# Side-chain swaps in a nanobody against a Eubacteriales restriction endonuclease

The surface this nanobody covers is formed by helices from both ends of the target chain, with loops along their edges. It offers a stretch of aromatic and methionine side chains, bordered by charged ones. The target is a restriction endonuclease, or possibly one domain of it, from unclassified Eubacteriales.

Target sequence: MDGREFERFCAMLLQKNGFTKVQLTQASGDQGVDILAEKGGVQYAIQCKCYSSDLGNTPVQEVNAGRMIYGRHVGVVMTNRYFTRGAKEAAAQTNVLLWDRDTMKDFMRNI

Starting nanobody: QVQLQESGGGLVQPGGSLRLSCAASGTTVSKTAFGWYRQAPGKERELVASILSEGFTLYAESVEGRFTISRDNVKNTLYLQMNSLKPEDTAMYYCRDYFRDSWGQGTQVTVSS

The two are predicted to dock like this:
């Protein structure tokens, strides 16, 4: 498993899709945030997860806390998989977006 | 300094198969991310497949189920297995190291009856 490599790939996807000031955080999972980025005046804190199964609500809670620590407008969980109902419910109650495999495919059209 | 060298292209009938190879030097295929791209005459270069690690691969919809990206960490080589080839797959195929934004020279695949 190579979570840091996945984070680097996600950062490159964002750079190629109009995001600016794209930065990897110092270490994987720092404060629940792997990437900082901006687009259209919106500041993002992004957690990247490369799992073998669908993601539950824990990454949503982690990135929401992390976005507040980094002073960002929106948190994101970005993954090569999909999200459970629990993750979707948690995101609906927070400023967290869920970028699943289909979202990654859309970003990949531009690299 | 990264160098990527593609091979394995050629002329093939519809329904046929080819395996493309991309020999890498100056980088370790197991520790970085790679992709295969193609460019048909008069069209823009498009992503075909990506690999980041074992078990994490992504494919364009047009090739999913027919093409398989893989790597051999001992030979430091990437592969694209192309099955059930169609005339629409005719293109120059390139491999790319994503972190260094380095490209190979390309190998031609022509699918013709």
């Amino acid at each position: 498993m190579d979570g840091r490599e996945f984070e680097r790939f996600c950062a490159m996807l964002l750079q190629k899709n109009g995001f600016t000031k794209v930065q990897l955080t110092q270490a994987s999972g720092d404060q629940g945030v792997d990437i900082l980025a901006e687009k259209g005046g919106v500041q993002y804190a992004i957690q990247c997860k490369c799992y073998s199964s669908d993601l539950g609500n824990t990454p949503v809670q982690e990135v929401n806390a992390g976005r507040m620590i980094y002073g960002r407008h929106v948190g994101v969980v970005m993954t090569n998989r999909y999200f459970t109902r629990g993750a979707k419910e948690a995101a609906a109650q927070t400023n967290v977006l869920l970028w699943d495999r289909d979202t990654m495919k859309d970003f990949m059209r531009n690299i | 300094q990264v160098q990527l060298q593609e091979s394995g292209g050629g002329l093939v009938q519809p329904g046929g198969s080819l395996r493309l190879s991309c020999a890498a030097s100056g980088t370790t295929v197991s520790k970085t991310a790679f992709g295969w791209y193609r460019q048909a005459p008069g069209k823009e270069r498009e992503l075909v497949a990506s690999i980041l690690s074992e078990g994490f691969t992504l494919y364009a919809e047009s090739v999913e189920g027919r093409f398989t990206i893989s790597r051999d960490n001992v030979k430091n080589t990437l592969y694209l297995q192309m099955n059930s080839l169609k005339p629409e797959d005719t293109a120059m195929y390139y491999c790319r190291d994503y972190f260094r934004d380095s490209w190979g020279q390309g190998t031609q695949v022509t699918v013709s009856s």

Every structure and every change in binding described here is computed from modelled interfaces, and none is measured. Residues are numbered sequentially along each chain, without an antibody numbering scheme. Each candidate is built on the current lead and compared with it, beginning with the starting nanobody. Swaps are always in the binder.

Candidate 1. T32R+L52G scores below the current lead. In the lead, T32 of CDR1 makes a backbone hydrogen bond with target E5, and L52 of CDR2 rests against target F6 and F9. The variant cannot be placed reliably, so its contacts are unknown. Glycine removes a hydrophobic side chain, while arginine adds bulk and positive charge near target R8. Either could be responsible.

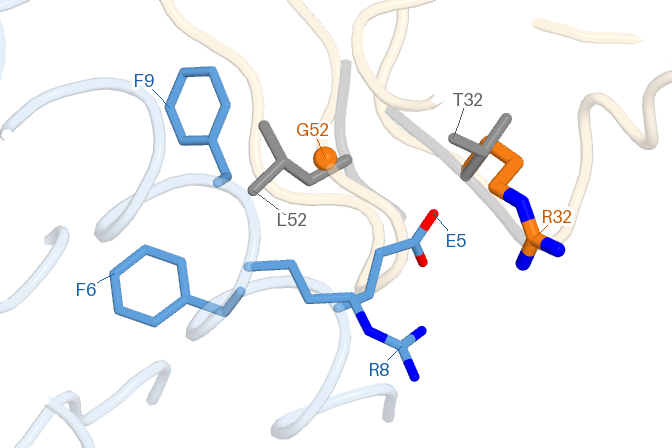
T32R+L52G laid onto the lead's pose near target E5, F6, R8 and F9, with old side chains gray, new ones orange and target residues blue. These views use one predicted model apiece and draw its polar contacts as dashes; the text follows the consensus of the predictions, so the two can differ.

Candidate 2. With Y98F, predicted affinity falls. Y98, in CDR3, lies against the hydrophobic target residues F9, M12 and I111. Phenylalanine keeps the ring and drops only the hydroxyl, yet the model finds no dependable binding position. The hydroxyl appears to matter, although the lead's contacts show no hydrogen bond to the target that would explain why.

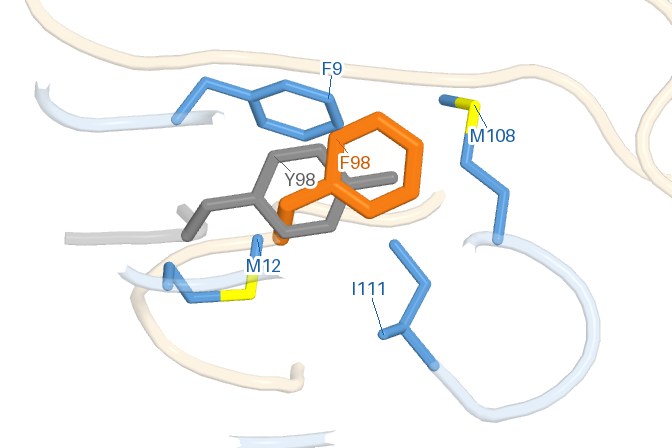
Y98F beside target F9, M12, M108 and I111.

Candidate 3. L52V+Y98L lands far below the current lead, again with an uncertain pose. Valine shortens the side chain facing target F6 and F9, and leucine replaces the flat ring that meets target F9, M12 and I111. Both sites stay hydrophobic, so shape probably matters, but the loss cannot be divided between the swaps.

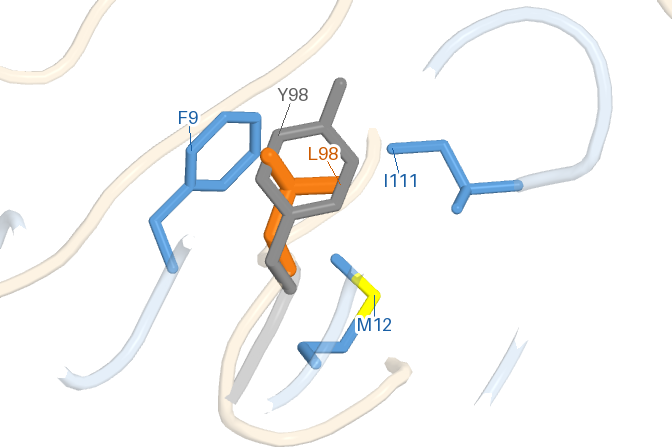
Y98L laid onto the lead's pose, with target F9, M12 and I111.

Candidate 4. Predicted affinity drops with L58T. Leucine at this CDR2 position leans on target M108, a natural pairing of nonpolar side chains. Threonine is shorter and partly polar, and plausibly covers the methionine less well. No trustworthy pose is available to check that reading.

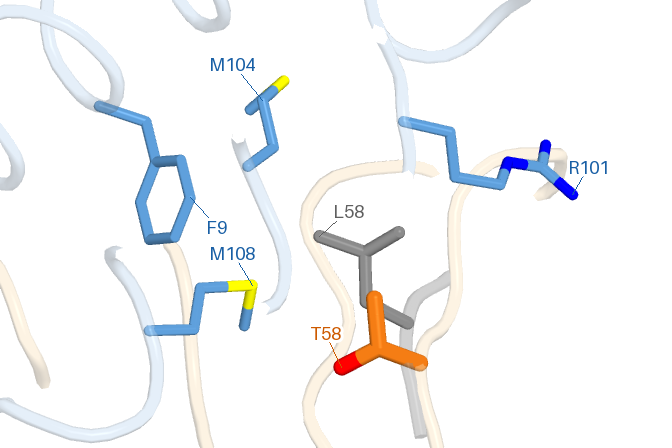
L58T among target F9, R101, M104 and M108.

Candidate 5. L52Q scores below the current lead and leaves the model unsure where the nanobody sits. This single swap puts a polar amide where leucine touched target F6 and F9. Burying an amide without hydrogen-bond partners is costly, which suggests that these rings prefer a nonpolar neighbor.

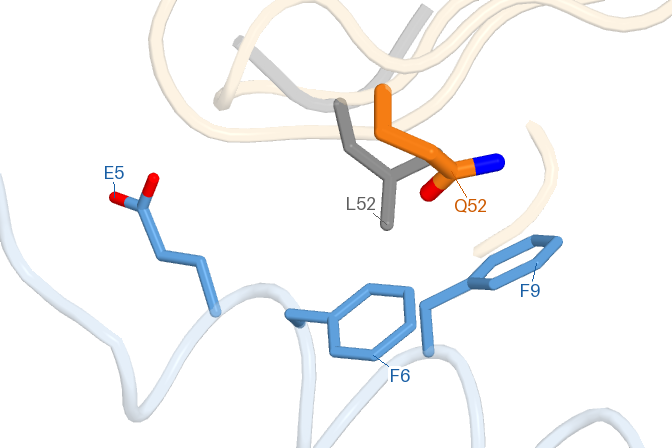
L52Q near target E5, F6 and F9.

Candidate 6. For F56V+Y98S, predicted affinity falls steeply. The CDR2 ring of F56 nestles among target F6, C50, N80 and M104, while Y98 covers target F9, M12 and I111. Replacing both rings with small side chains probably leaves gaps in separate parts of the interface. No convincing complex emerges, and the share due to each swap is unknown.

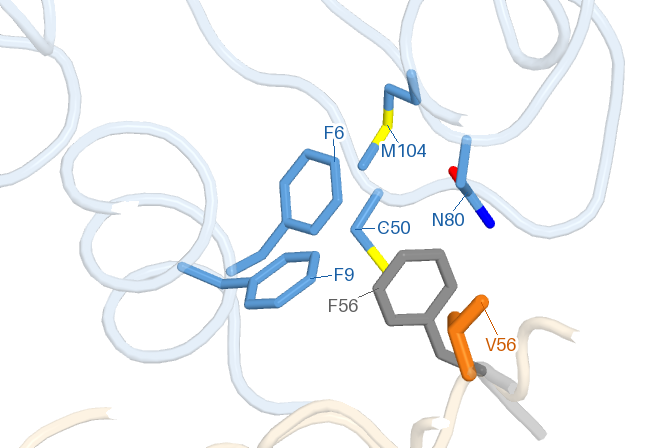
F56V laid onto the lead's pose, with target F6, F9, C50, N80 and M104.

Candidate 7. K31E+L52V scores above the current lead and takes its place. In CDR1, K31 only grazed target E5, whereas E31 makes a backbone hydrogen bond with target R8. An acidic residue may also suit that arginine better than lysine does. V52 keeps target F9 but loses F6. Elsewhere, binder Y37 loses its hydrogen bond to the target I111 backbone, and binder F99 leaves target E5. Neither swap can claim the gain alone, but valine is evidently acceptable here, pointing to Y98L as the likelier problem in candidate 3.

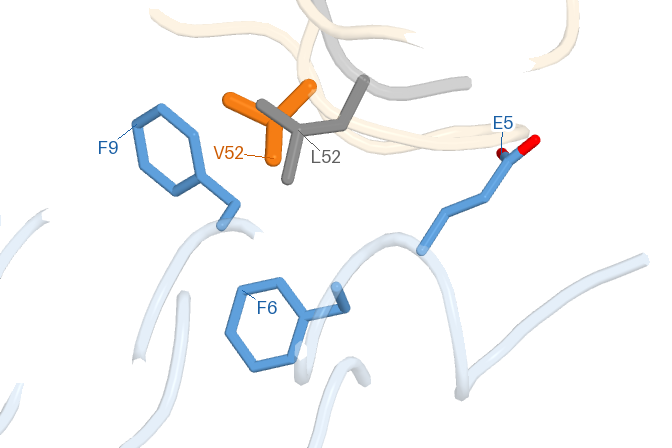
L52V next to target E5, F6 and F9.

Candidate 8. S50K+F56P brings a large fall in predicted affinity, with no reliable pose. S50, in CDR2, barely reaches target M108, and lysine puts a long, charged side chain beside that nonpolar residue. Proline removes the F56 ring from target F6, C50, N80 and M104 and constrains the loop's backbone. Either change could disrupt the fit.

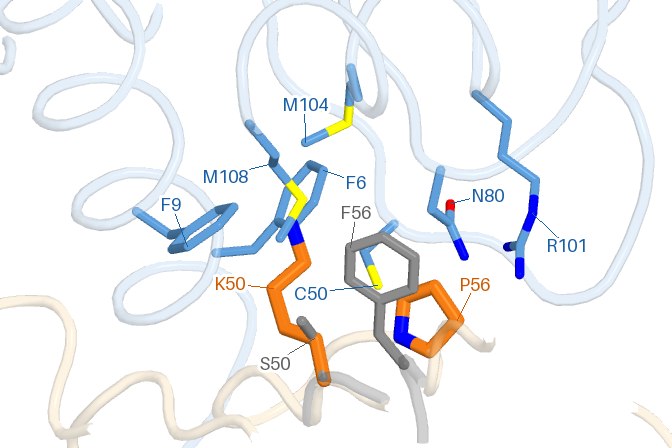
S50K+F56P laid onto the lead's pose, with target F6, F9, C50, N80, R101, M104 and M108.

Candidate 9. T57I leaves predicted affinity about level, and the lead is unchanged. Threonine and isoleucine at this CDR2 position both make a backbone hydrogen bond with target R101. A bond that relies on the main chain can survive a new side chain, which probably explains the indifference.

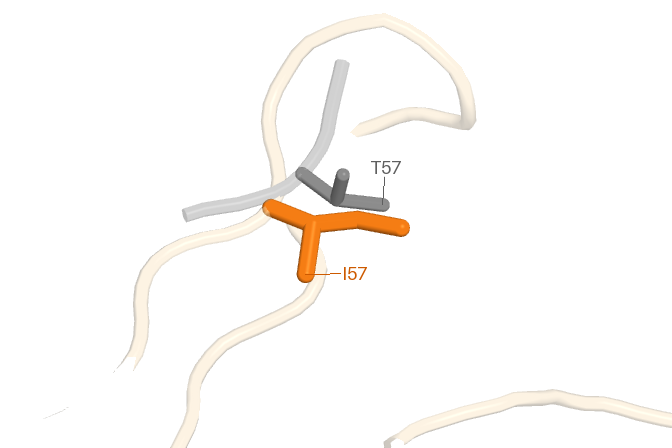
T57I, with no target residue close enough to be drawn.

Candidate 10. With G55L, predicted affinity rises, and the swap joins the current lead. Glycine at this CDR2 position had no steady contact with the target. Leucine reaches the target loop residues C50 and Y51 and makes a backbone hydrogen bond with target N80, while binder S53 comes against target D2. As the only swap, G55L earns the credit, most likely by covering unused surface at the interface's edge.

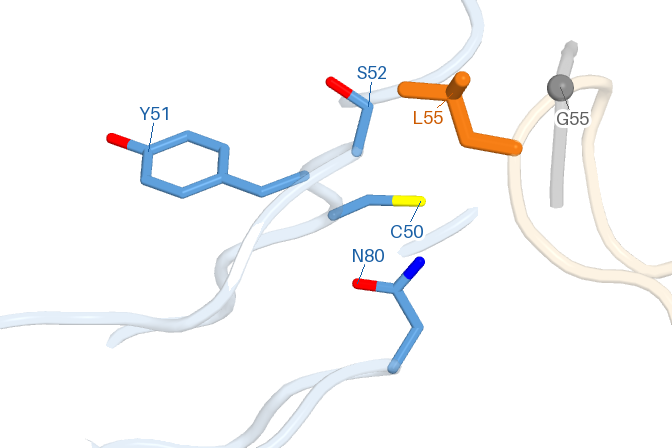
G55L with target C50, Y51, S52 and N80.

Candidate 11. A33T+L55I scores below the current lead. In CDR1, A33 touches target F9, and threonine adds target M1. I55 retains leucine's contacts with target C50, Y51 and N80. Binder S53 trades target D2 for M1, V52 gains target F6, and Y98 regains target M12. These contacts do not explain the fall. Both new side chains branch next to the backbone and might strain their loops, but that is conjecture.

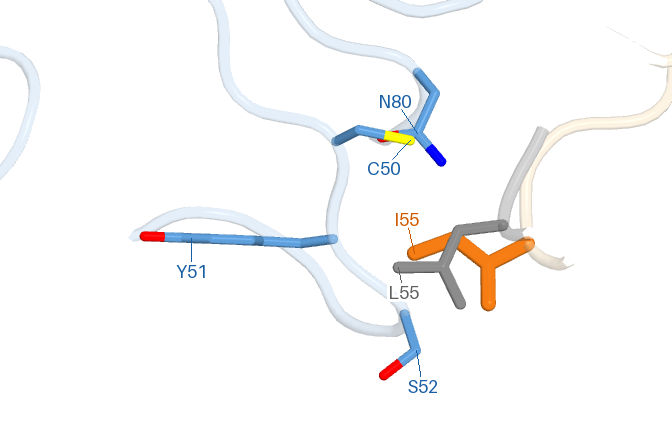
L55I with target C50, Y51, S52 and N80.

Candidate 12. Y98N sends predicted affinity sharply down. In the current lead, the tyrosine lies against target F9 and I111. Asparagine is small and polar, poorly suited to covering either, and the model can no longer settle on a pose. Hydrogen-bonding ability alone seems no substitute for the ring.

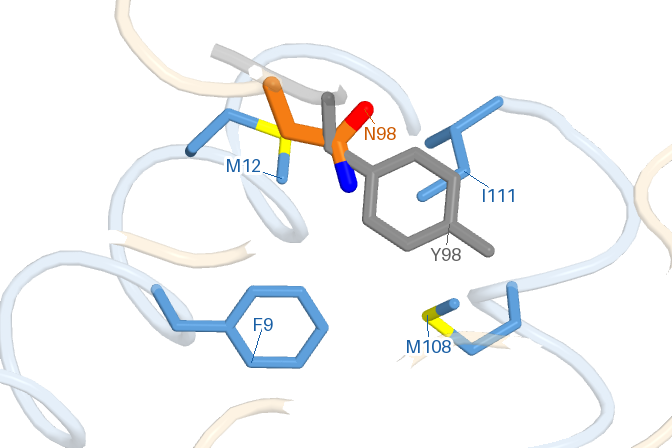
Y98N beside target F9, M12, M108 and I111.

Candidate 13. S50N comes in below the current lead. Like serine, asparagine only brushes target M108. Binder V52 gains target F6 and Y98 gains target M12, so the contacts give no clear reason for the loss. A larger polar group may simply be awkward beside the methionine.

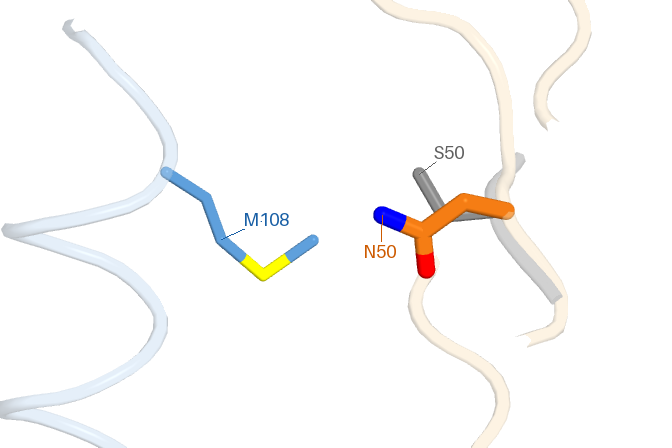
S50N near target M108.

Candidate 14. T57Y scores roughly even with the current lead and is not carried forward. The backbone hydrogen bond with target R101 persists, and binder Y98 picks up target M108 without evident benefit. Threonine, isoleucine and tyrosine behave alike at position 57, suggesting that its side chain contributes little.

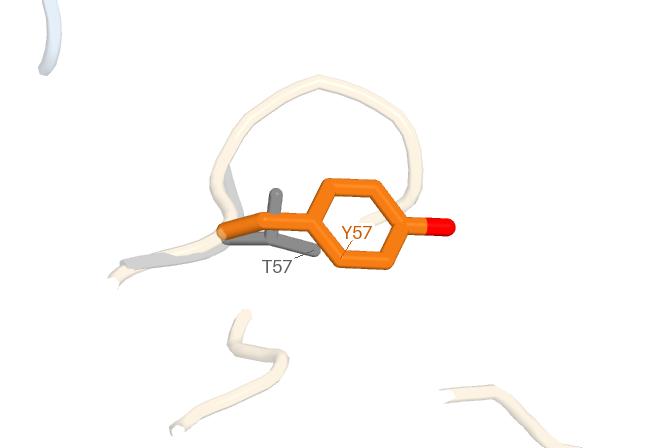
T57Y, with no target residue near enough to appear.

Candidate 15. Predicted affinity rises with A33P+E54D, and both swaps enter the current lead. P33 touches target F9 as alanine did, and binder Y98 recovers target M12. In CDR2, E54 scarcely met target D2, while D54 sits close to it, a normally unfavorable pairing of negative charges. Proline may steady CDR1 enough to outweigh that, but the contacts leave the gain largely unexplained, and neither swap is tested alone.

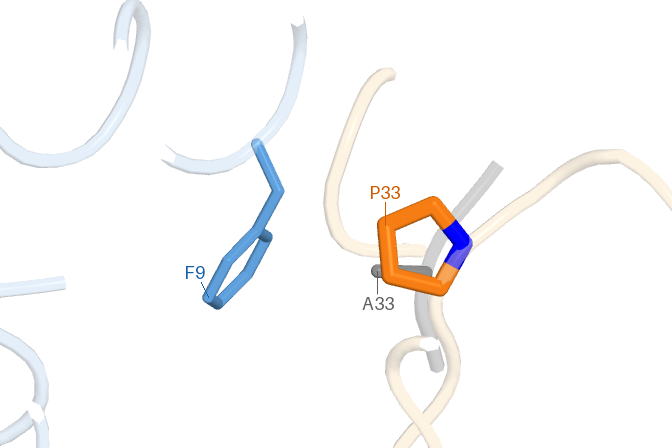
A33P against target F9.

Candidate 16. Y98M scores far below the current lead. Tyrosine spans target F9, M12 and I111, whereas methionine keeps only I111. Binder R96 also loses its hydrogen bond to the target I111 backbone. A flexible hydrophobic chain apparently cannot bridge this patch as a broad ring does. Since phenylalanine also fell short, the preference seems to be for the whole tyrosine side chain.

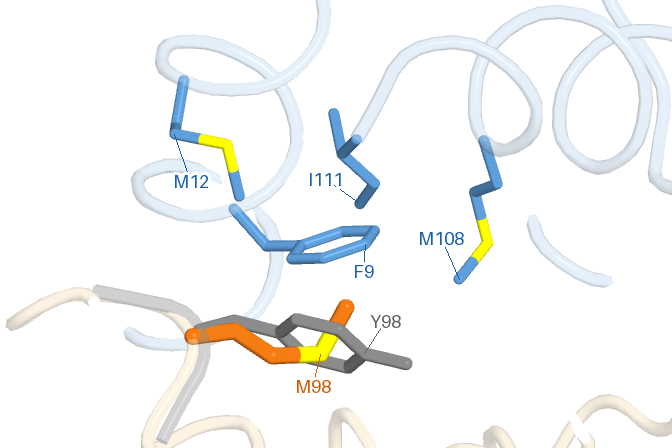
Y98M beside target F9, M12, M108 and I111.

Candidate 17. With V52Y+F99E, predicted affinity falls a long way and the pose becomes uncertain. V52 fits against target F9, where tyrosine may be too bulky. F99, in CDR3, lies on target R8 and F9. Glutamate could in principle pair with the arginine, but gives up the ring's packing. The two effects cannot be separated.

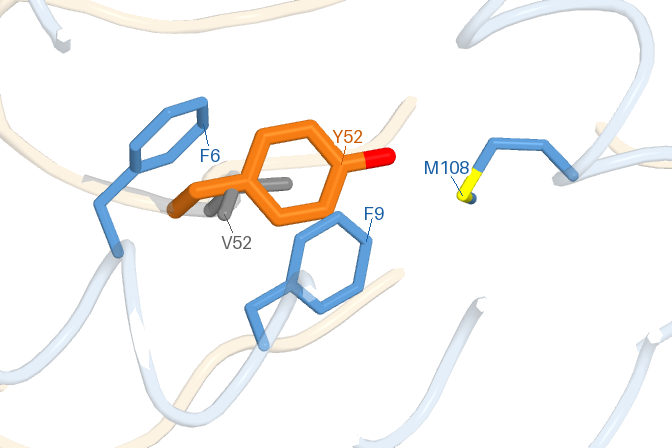
V52Y near target F6, F9 and M108.

Candidate 18. R96Y scores above the current lead and replaces it. In CDR3, arginine's hydrogen bond to the target I111 backbone gives way to tyrosine packing against that residue. The framework also engages: binder Y37 hydrogen-bonds to the target M108 backbone and touches I111, and binder L47 meets target R109. Meanwhile, binder L55 loses target Y51 and L58 loses target R101. The gain plausibly comes from a snugger enclosure of the target's hydrophobic chain end.

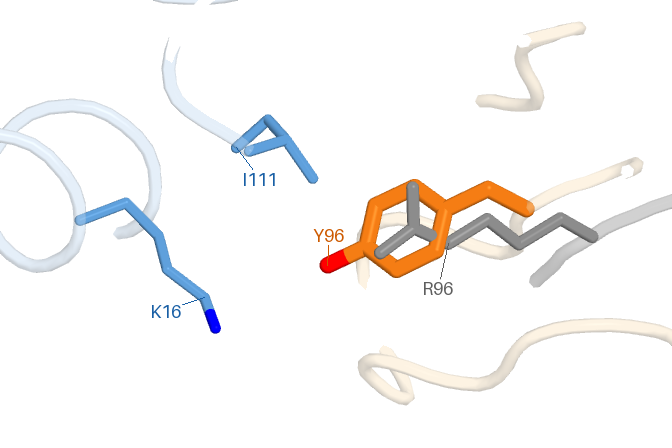
R96Y with target K16 and I111.

Candidate 18 is the best design overall, carrying K31E+A33P+L52V+E54D+G55L+R96Y. It scores far above the starting nanobody, and its interface is predicted with confidence.

Final nanobody: QVQLQESGGGLVQPGGSLRLSCAASGTTVSETPFGWYRQAPGKERELVASIVSDLFTLYAESVEGRFTISRDNVKNTLYLQMNSLKPEDTAMYYCYDYFRDSWGQGTQVTVSS

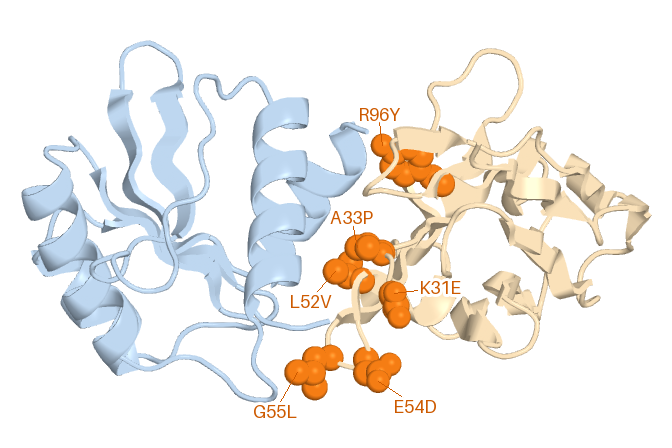
The whole final complex, with the target pale blue, the binder pale orange and side chains that differ from the start as orange spheres.

The predictions favor a binder that covers this target's hydrophobic surface with closely fitted side chains. Tyrosine at binder position 98, spanning target F9, M12 and I111, is the clearest preference, since every candidate that replaces it scores lower. Target F9 also receives binder P33, V52 and F99, with a modest nonpolar side chain favored at 52. Binder F56 sits among target F6, N80, R101 and M104. It and F99 look worth keeping, although each is changed only alongside another swap.

Around that center, the predictions favor leucine at binder position 55 against the target C50 loop, leucine at 58 on target M108, and tyrosine at 96 beside target I111, which binder Y37 and W103 also touch. The modelled rim includes salt bridges from binder E61 to target K105 and from binder D101 to target K16, though no swap tests them. Position 57 bonds through its backbone and tolerates varied side chains.

The predictions argue against removing the interface's aromatic rings, putting polar side chains at binder positions 52 or 58, or replacing the small serine at 50 with a larger polar residue.